# Nanobody mutations at the interface with a Klebsiella LysR regulator

Target, a Klebsiella LysR family transcriptional regulator (possibly a single domain of it): MELRQCRYFISVAKLGSISQAALELHIAQPALTRQMQKLEEDLRVTLFNRTGRGVQLTDAGSQFLVDAEILINNVTT

Starting nanobody (VHH): EVQLVESGGGLVQPGGSLRLSCTTSTSTFKDLDMGWYRQAPGKQRELVASILSNDDTDYADSMKGRFTISRDNARNTVFLEMNNLTTEDTAVYYCNAINIITYYGPETYWGQGTQVTVSS

Computed backbone of the complex, before any changes:
């Protein structure tokens, strides 16, 4: 698990859209998708549910959002 | 503040090649994600290629095989090698940098752009 993946996850979670997050992060959407899949594999959990209205967090995703924000805050302060 | 200066644009014939350069003013260049975007008249700015601080690269589908992004951390410079150019590649090309790990979220910087014109 890398800090980059935590930042990417936070952006996807807050925007509710992989495509909008990729635009904000200035990376290709397939690259962002690949990083989110790798994060889920590394953590051995599903963080996102895909719906007809975009991306929603699972319960594990909601907990990881809290943890990811704390981690980013600790390393940037 | 990060300042980005693009160079290497110009006029080229179809089938030709150009190398764009983008130099930064920051000592933290090695920590930045870098990229090239382009904007043709009447179109939205679009991603061409990106190179992350860990050297991972990605390309828009239409540029694959023709364009190569690279970085030289010792010279604070990112490059875009463009081969087999067509008139559809005519655009202003912008260098971009992003510092992804900051307290306030990602910080993004843009260059002024360099014109690439592909014409017979």
């Amino acid at each position: 698990m890398e800090l980059r993946q935590c930042r990417y996850f936070i952006s996807v979670a807050k925007l509710g859209s992989i495509s909008q997050a990729a635009l904000e992060l200035h990376i290709a959407q397939p690259a962002l998708t690949r990083q989110m899949q790798k994060l889920e594999e590394d953590l051995r959990v599903t963080l996102f549910n895909r719906t007809g209205r975009g991306v929603q967090l699972t319960d594990a995703g909601s907990q990881f959002l809290v943890d990811a924000e704390i981690l980013i805050n600790n390393v940037t302060t | 503040e990060v300042q980005l200066v693009e160079s290497g644009g110009g006029l080229v014939q179809p089938g030709g090649s150009l190398r764009l350069s983008c130099t930064t003013s920051t000592s933290t260049f090695k920590d930045l994600d870098m990229g090239w975007y382009r904007q043709a008249p009447g179109k939205q700015r679009e991603l061409v290629a990106s190179i992350l601080s860990n050297d991972d690269t990605d390309y828009a589908d239409s540029m694959k095989g023709r364009f190569t992004i690279s970085r030289d951390n010792a010279r604070n410079t990112v490059f875009l090698e463009m081969n087999n150019l067509t008139t559809e590649d005519t655009a202003v090309y912008y260098c971009n940098a992003i510092n992804i790990i900051t307290y306030y979220g990602p910080e993004t910087y843009w260059g002024q752009g360099t014109q690439v014109t592909v014409s017979s």

All structures and outcomes described here were predicted by a model, and none was measured. Numbering is sequential along each chain, not by an antibody scheme.

## The site

In the starting complex, target Arg4 met Asp33 of the binder's CDR1 loop and Leu52 and Ser53 of CDR2. CDR3 lay against the same target helix, at Leu3, Arg7 and Tyr8. Target His26, in a loop, touched binder Tyr37, Ile98 and Thr108, while binder Asp58 formed a salt bridge with target Arg34.

Each design was made by mutating the template, meaning the best binder up to that point.

## CDR3 at target Arg7 and His26

P106W, in CDR3, underperformed the starting template in silico by a wide margin. The proline had rested against target Arg7, and with tryptophan the model could not place the binder reliably. The large ring may not have fitted, or the loop may have needed proline's rigidity.

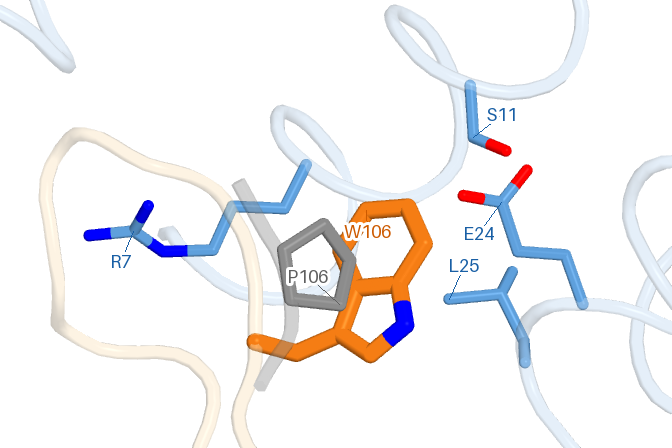
P106W, with the old side chain in gray, the new one in orange, and target Arg7, Ser11, Glu24 and Leu25 in blue. In every panel, a dashed line is a polar contact in that particular model; the description keeps to bonds found in a majority of the models.

I98V, also in CDR3, gave a better predicted binder and became the template. Valine packed against target His26, as isoleucine had, so the contacts alone did not explain the gain. Shedding a methylene while staying branched and nonpolar may have eased the fit around the histidine.

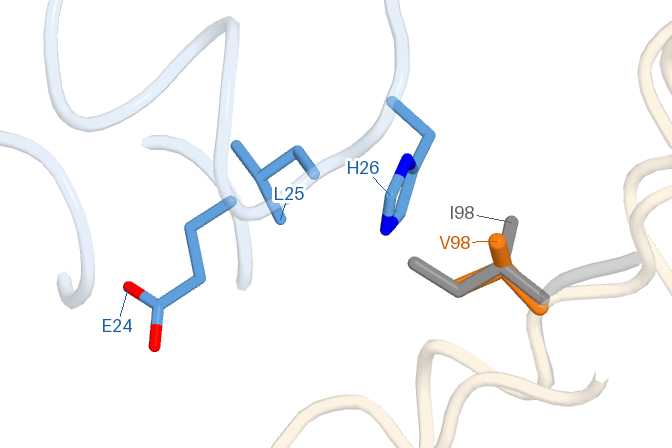
I98V beside target Glu24, Leu25 and His26.

## The CDR2 edge

With N54K, the nanobody was far less likely to bind, by the model. Binder Asn54 had only grazed target Glu2 and Arg4, and lysine found no lasting partner. Target Arg4 lost its packing with binder Leu52 and its hydrogen bond to Ser53, although new contacts appeared, including a salt bridge from binder Asp56 to target Arg34. A longer side chain may have shifted how CDR2 sat.

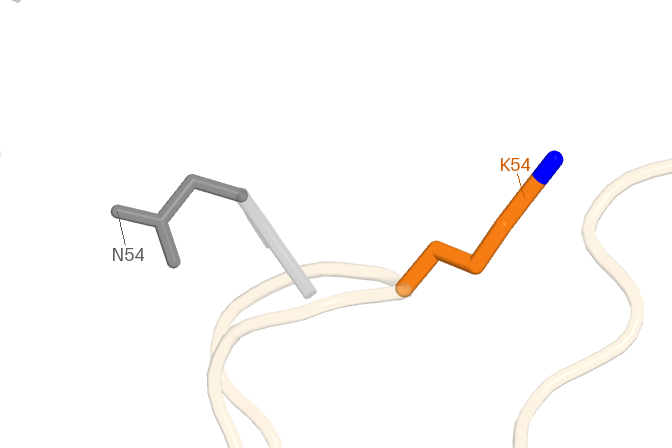
N54K, with the old binder laid onto the new pose and no target residue near enough to draw.

## CDR3 at the target's C-terminal end and His26

Y103P and T108A together outperformed the template in silico, and both were carried forward alongside I98V. Binder Tyr103 had lain against target Asn73 and Thr77, whereas proline met Thr76. Ala108 gave up threonine's hydrogen bond to target His26 but still packed there. Binder Leu47 also gained contact with target Ile27, and binder Pro106 with target Glu24. A stiffer loop or a smaller side chain could have allowed closer seating, but neither mutation was tested alone.

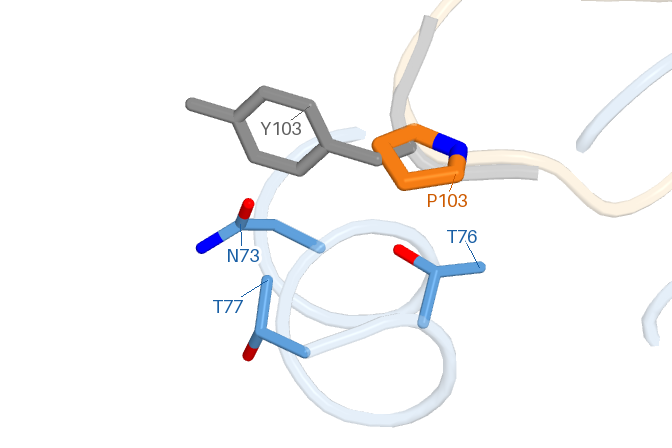
Y103P near target Asn73, Thr76 and Thr77.

## The target helix bearing Arg4, Arg7 and Tyr8

D33N, in CDR1, was far inferior by the score. Aspartate's salt bridge with target Arg4 gave way to a hydrogen bond from asparagine to target Tyr8, and binder Leu52 moved from target Arg4 to Ile27. Since the two side chains are nearly the same size, the negative charge probably mattered.

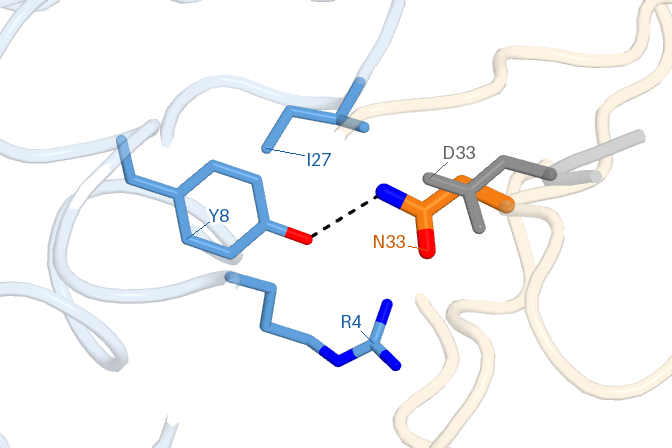
D33N with target Arg4, Tyr8 and Ile27.

Combining L52S in CDR2 with P106K in CDR3 produced a much poorer predicted binder. In the template, Leu52 had packed against target Arg4, and Pro106 against target Arg7, Glu24 and Leu25. The new design had no dependable pose. Serine offered less nonpolar surface and lysine brought positive charge near an arginine, so either could have been responsible.

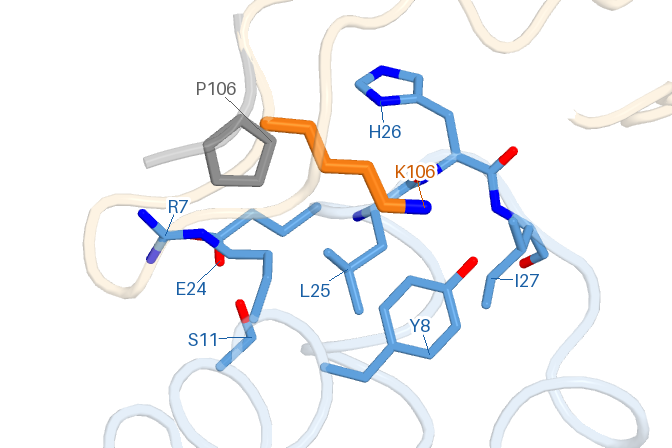
P106K laid onto the earlier pose, among target residues including Arg7, Glu24 and Leu25.

The CDR3 mutation I100V underperformed heavily in silico. Valine kept the backbone hydrogen bond and packing with target Arg7, but leaned on target Arg4 in place of Tyr8. Binder Asp33 also lost its salt bridge to that Arg4. Isoleucine's extra reach toward the tyrosine may have held the neighboring contacts in register.

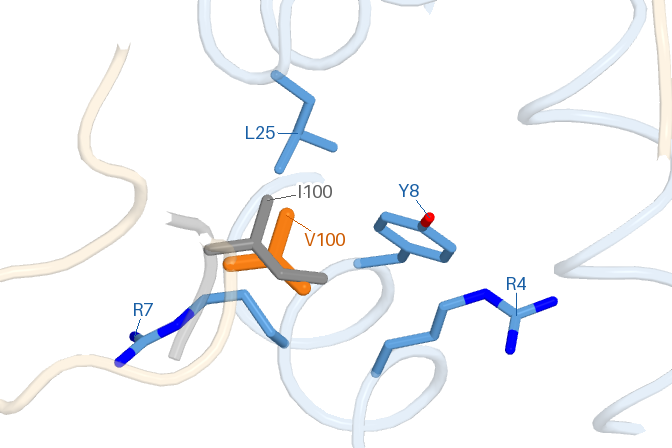
I100V with target Arg4, Arg7, Tyr8 and Leu25.

By the model, N54Q in CDR2 made binding much less likely. Glutamine replaced asparagine's faint touch on target Glu2 and Arg4 with no stable contact. As with lysine, binder Leu52 stopped packing against target Arg4 and Ser53 lost its hydrogen bond. A neutral and a charged replacement thus behaved alike, suggesting that length or asparagine's backbone preferences mattered more than charge.

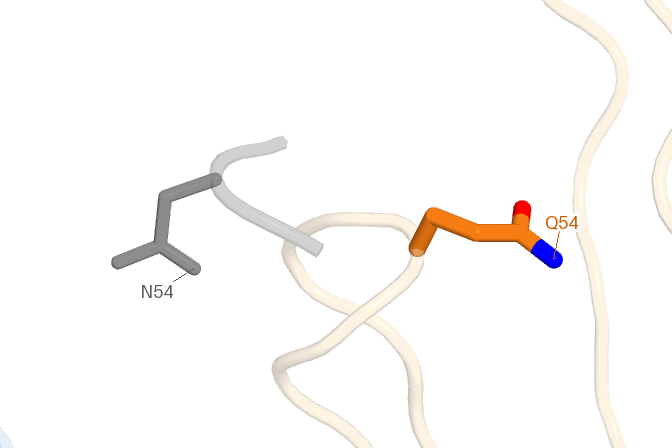
N54Q, with the old binder overlaid on the new pose and no target residue within drawing range.

I100E, in CDR3, was greatly inferior by the score. Isoleucine had covered target Arg7 and Tyr8, while the glutamate design could not be docked with confidence. Despite the nearby arginines, this position appeared to need nonpolar bulk more than a complementary charge.

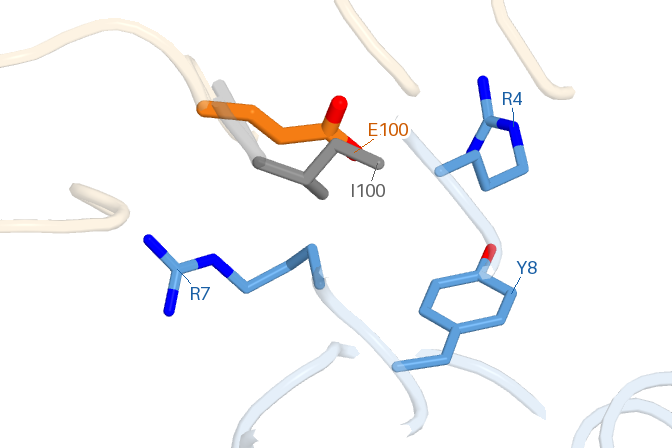
I100E laid onto the earlier pose, beside target Arg4, Arg7 and Tyr8.

A design carrying L52H and N54K in CDR2 was a far poorer predicted binder. Histidine kept leucine's packing against target Arg4 and added a hydrogen bond, while Lys54 again had no settled contact. Binder Ser53 lost its bond to target Arg4, and Pro106 its packing with target Arg7. N54K had already been costly alone, so the histidine's own effect remained unclear.

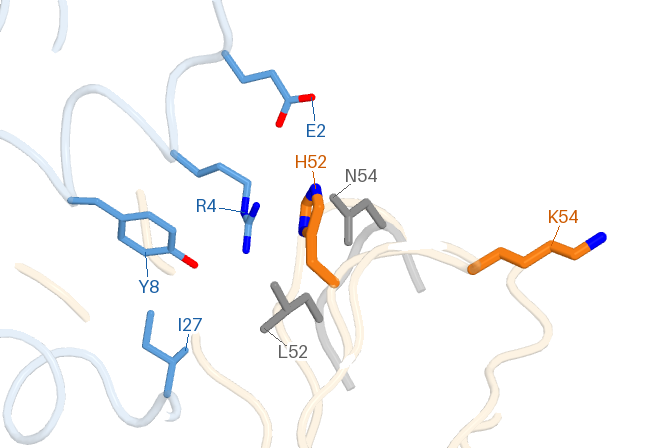
L52H and N54K with target Glu2, Arg4, Tyr8 and Ile27.

T102I with G105A, both in CDR3, sharply underperformed the template in silico. Binder Thr102 had made a backbone hydrogen bond to target Arg7, which Gly105 only brushed. No trustworthy pose emerged afterward. The old contacts explained little, though either mutation might have altered the loop's shape.

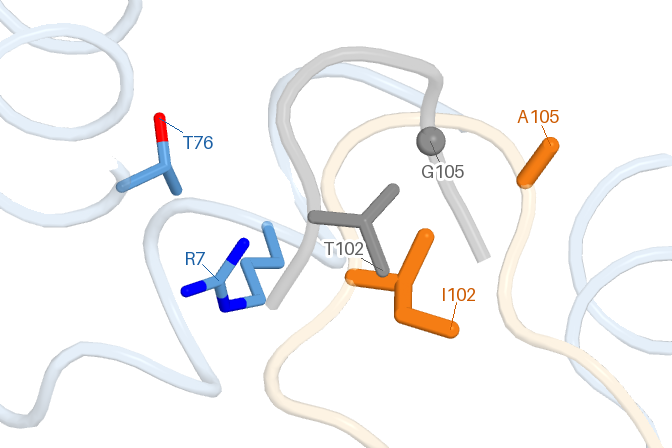
T102I and G105A near target Arg7 and Thr76.

## Around target His26 and Arg4

Pairing D33T in CDR1 with N96G in CDR3 left the nanobody far less likely to bind, by the model. Asp33 had paired with target Arg4 and Asn96 had lightly touched target His26, but the new complex was too uncertain to read. Losing the charge was a plausible cause, although glycine may also have loosened CDR3.

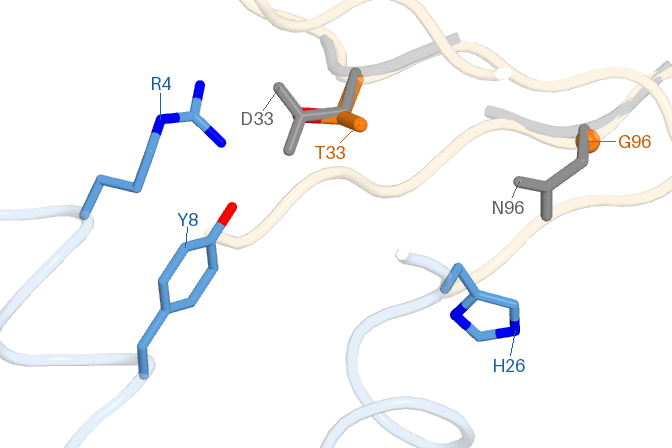
D33T and N96G laid onto the earlier pose, with target Arg4, Tyr8 and His26.

A108I, in CDR3, proved far inferior by the score. Isoleucine still touched target His26, but binder Val98 no longer did, and binder Leu47 and Pro106 lost their packing with target Ile27 and Arg7, respectively. The added bulk seemed to push neighboring residues off the surface.

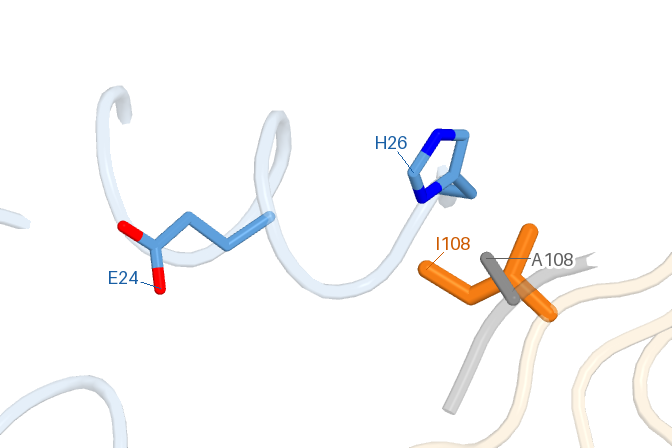
A108I beside target Glu24 and His26.

The CDR3 mutations N96H and P103L yielded a much poorer predicted binder. Binder His96 turned a marginal contact with target His26 into packing and a hydrogen bond, but framework Trp110 lost its hold on that residue. Leu103 merely skimmed target Arg7, Asn73 and Thr76, where proline had packed against Thr76. Crowding at one position or lost rigidity at the other could have outweighed the new bond.

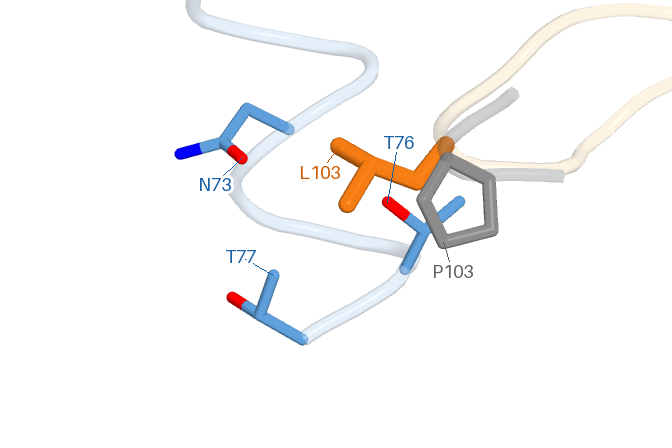
P103L near target Asn73, Thr76 and Thr77.

D33E in CDR1 plus L52F in CDR2 underperformed severely in silico. Both original residues had engaged target Arg4, and with both enlarged the model found no convincing placement. The space around that arginine may have been too tight.

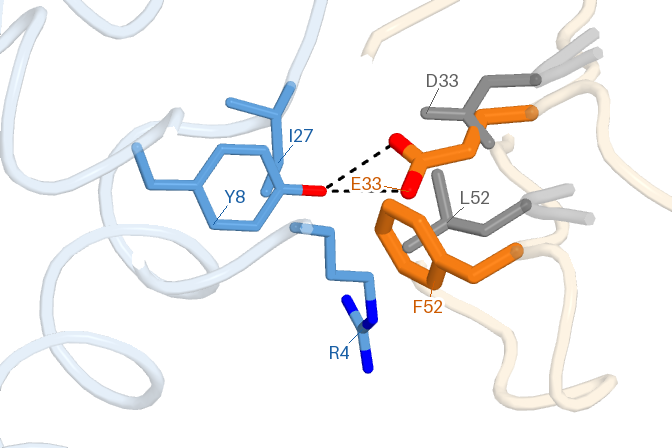
L52F and D33E with target Arg4, Tyr8 and Ile27.

D33E alone was also far less likely to bind, by the model. Glutamate preserved the salt bridge with target Arg4, yet binder Leu52 came away from that arginine and Leu47 from target Ile27. Charge was apparently not enough, and aspartate's shorter reach probably let the surrounding residues pack.

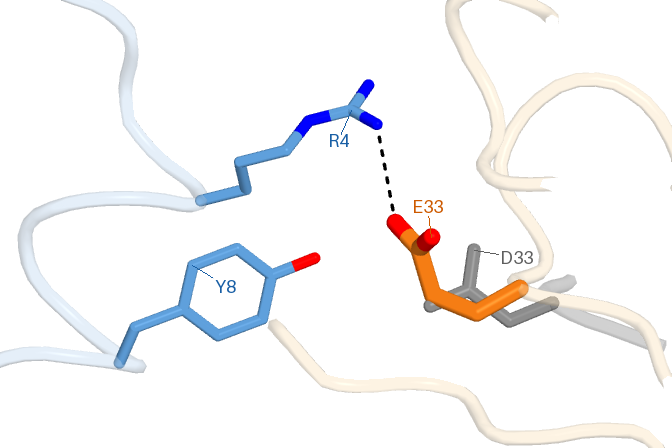
D33E beside target Arg4 and Tyr8.

A108L, in CDR3, was much inferior to the template by the score. Leucine retained alanine's contact with target His26, but binder Val98 lost its own, and packing by binder Leu47 and Leu52 at target Ile27 and Arg4 also disappeared. The resemblance to A108I pointed to size more than branching.

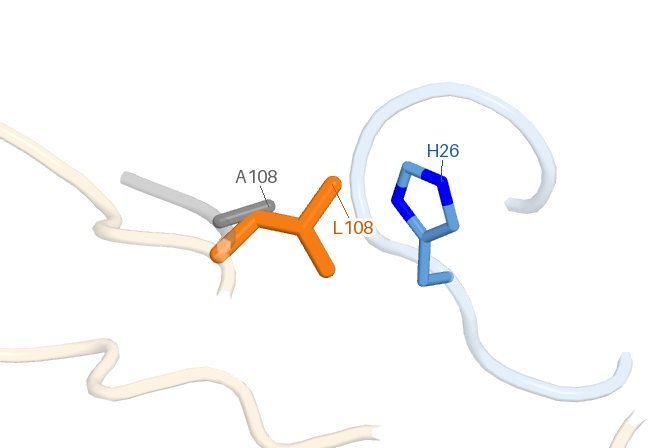
A108L against target His26.

## The whole interface

The best design carried I98V, Y103P and T108A. It was a far better predicted binder than the starting nanobody, with moderate confidence in its modelled interface.

Final sequence: EVQLVESGGGLVQPGGSLRLSCTTSTSTFKDLDMGWYRQAPGKQRELVASILSNDDTDYADSMKGRFTISRDNARNTVFLEMNNLTTEDTAVYYCNAVNIITPYGPEAYWGQGTQVTVSS

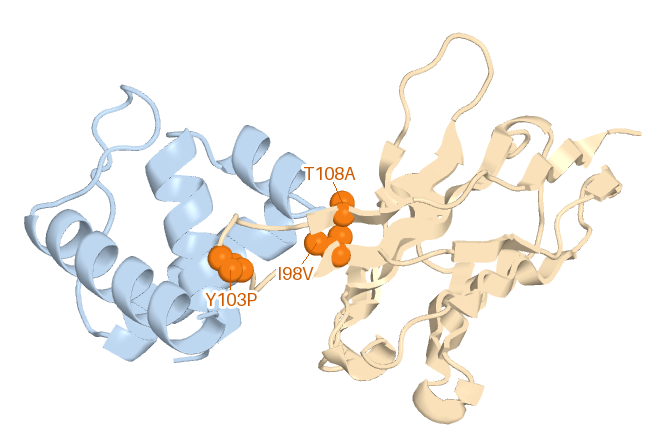
The final complex, with the target in pale blue, the binder in pale orange, and the I98V, Y103P and T108A side chains as orange spheres.

At target Arg4, the predictions favored a short acidic side chain at binder position 33, supported by Leu52 and Ser53, with Asn54 left in place. Along target Arg7 and Tyr8, they favored the full nonpolar reach of binder Ile100, with Pro106 and the backbone bonds from positions 100 and 102 holding the arginine. Around target His26, compact Val98 and Ala108 fared best, the latter introduced together with Pro103, which met target Thr76. Binder Leu47, Asp58, Ile101 and Trp110 also contributed contacts but were never varied.

The predictions argued against lengthening or neutralizing binder Asp33, extending residue 54, trimming or charging Ile100, and placing bulky side chains at 106 or 108. They favored preserving the packing around the target's arginines and histidine over adding a hydrogen bond or salt bridge at its expense.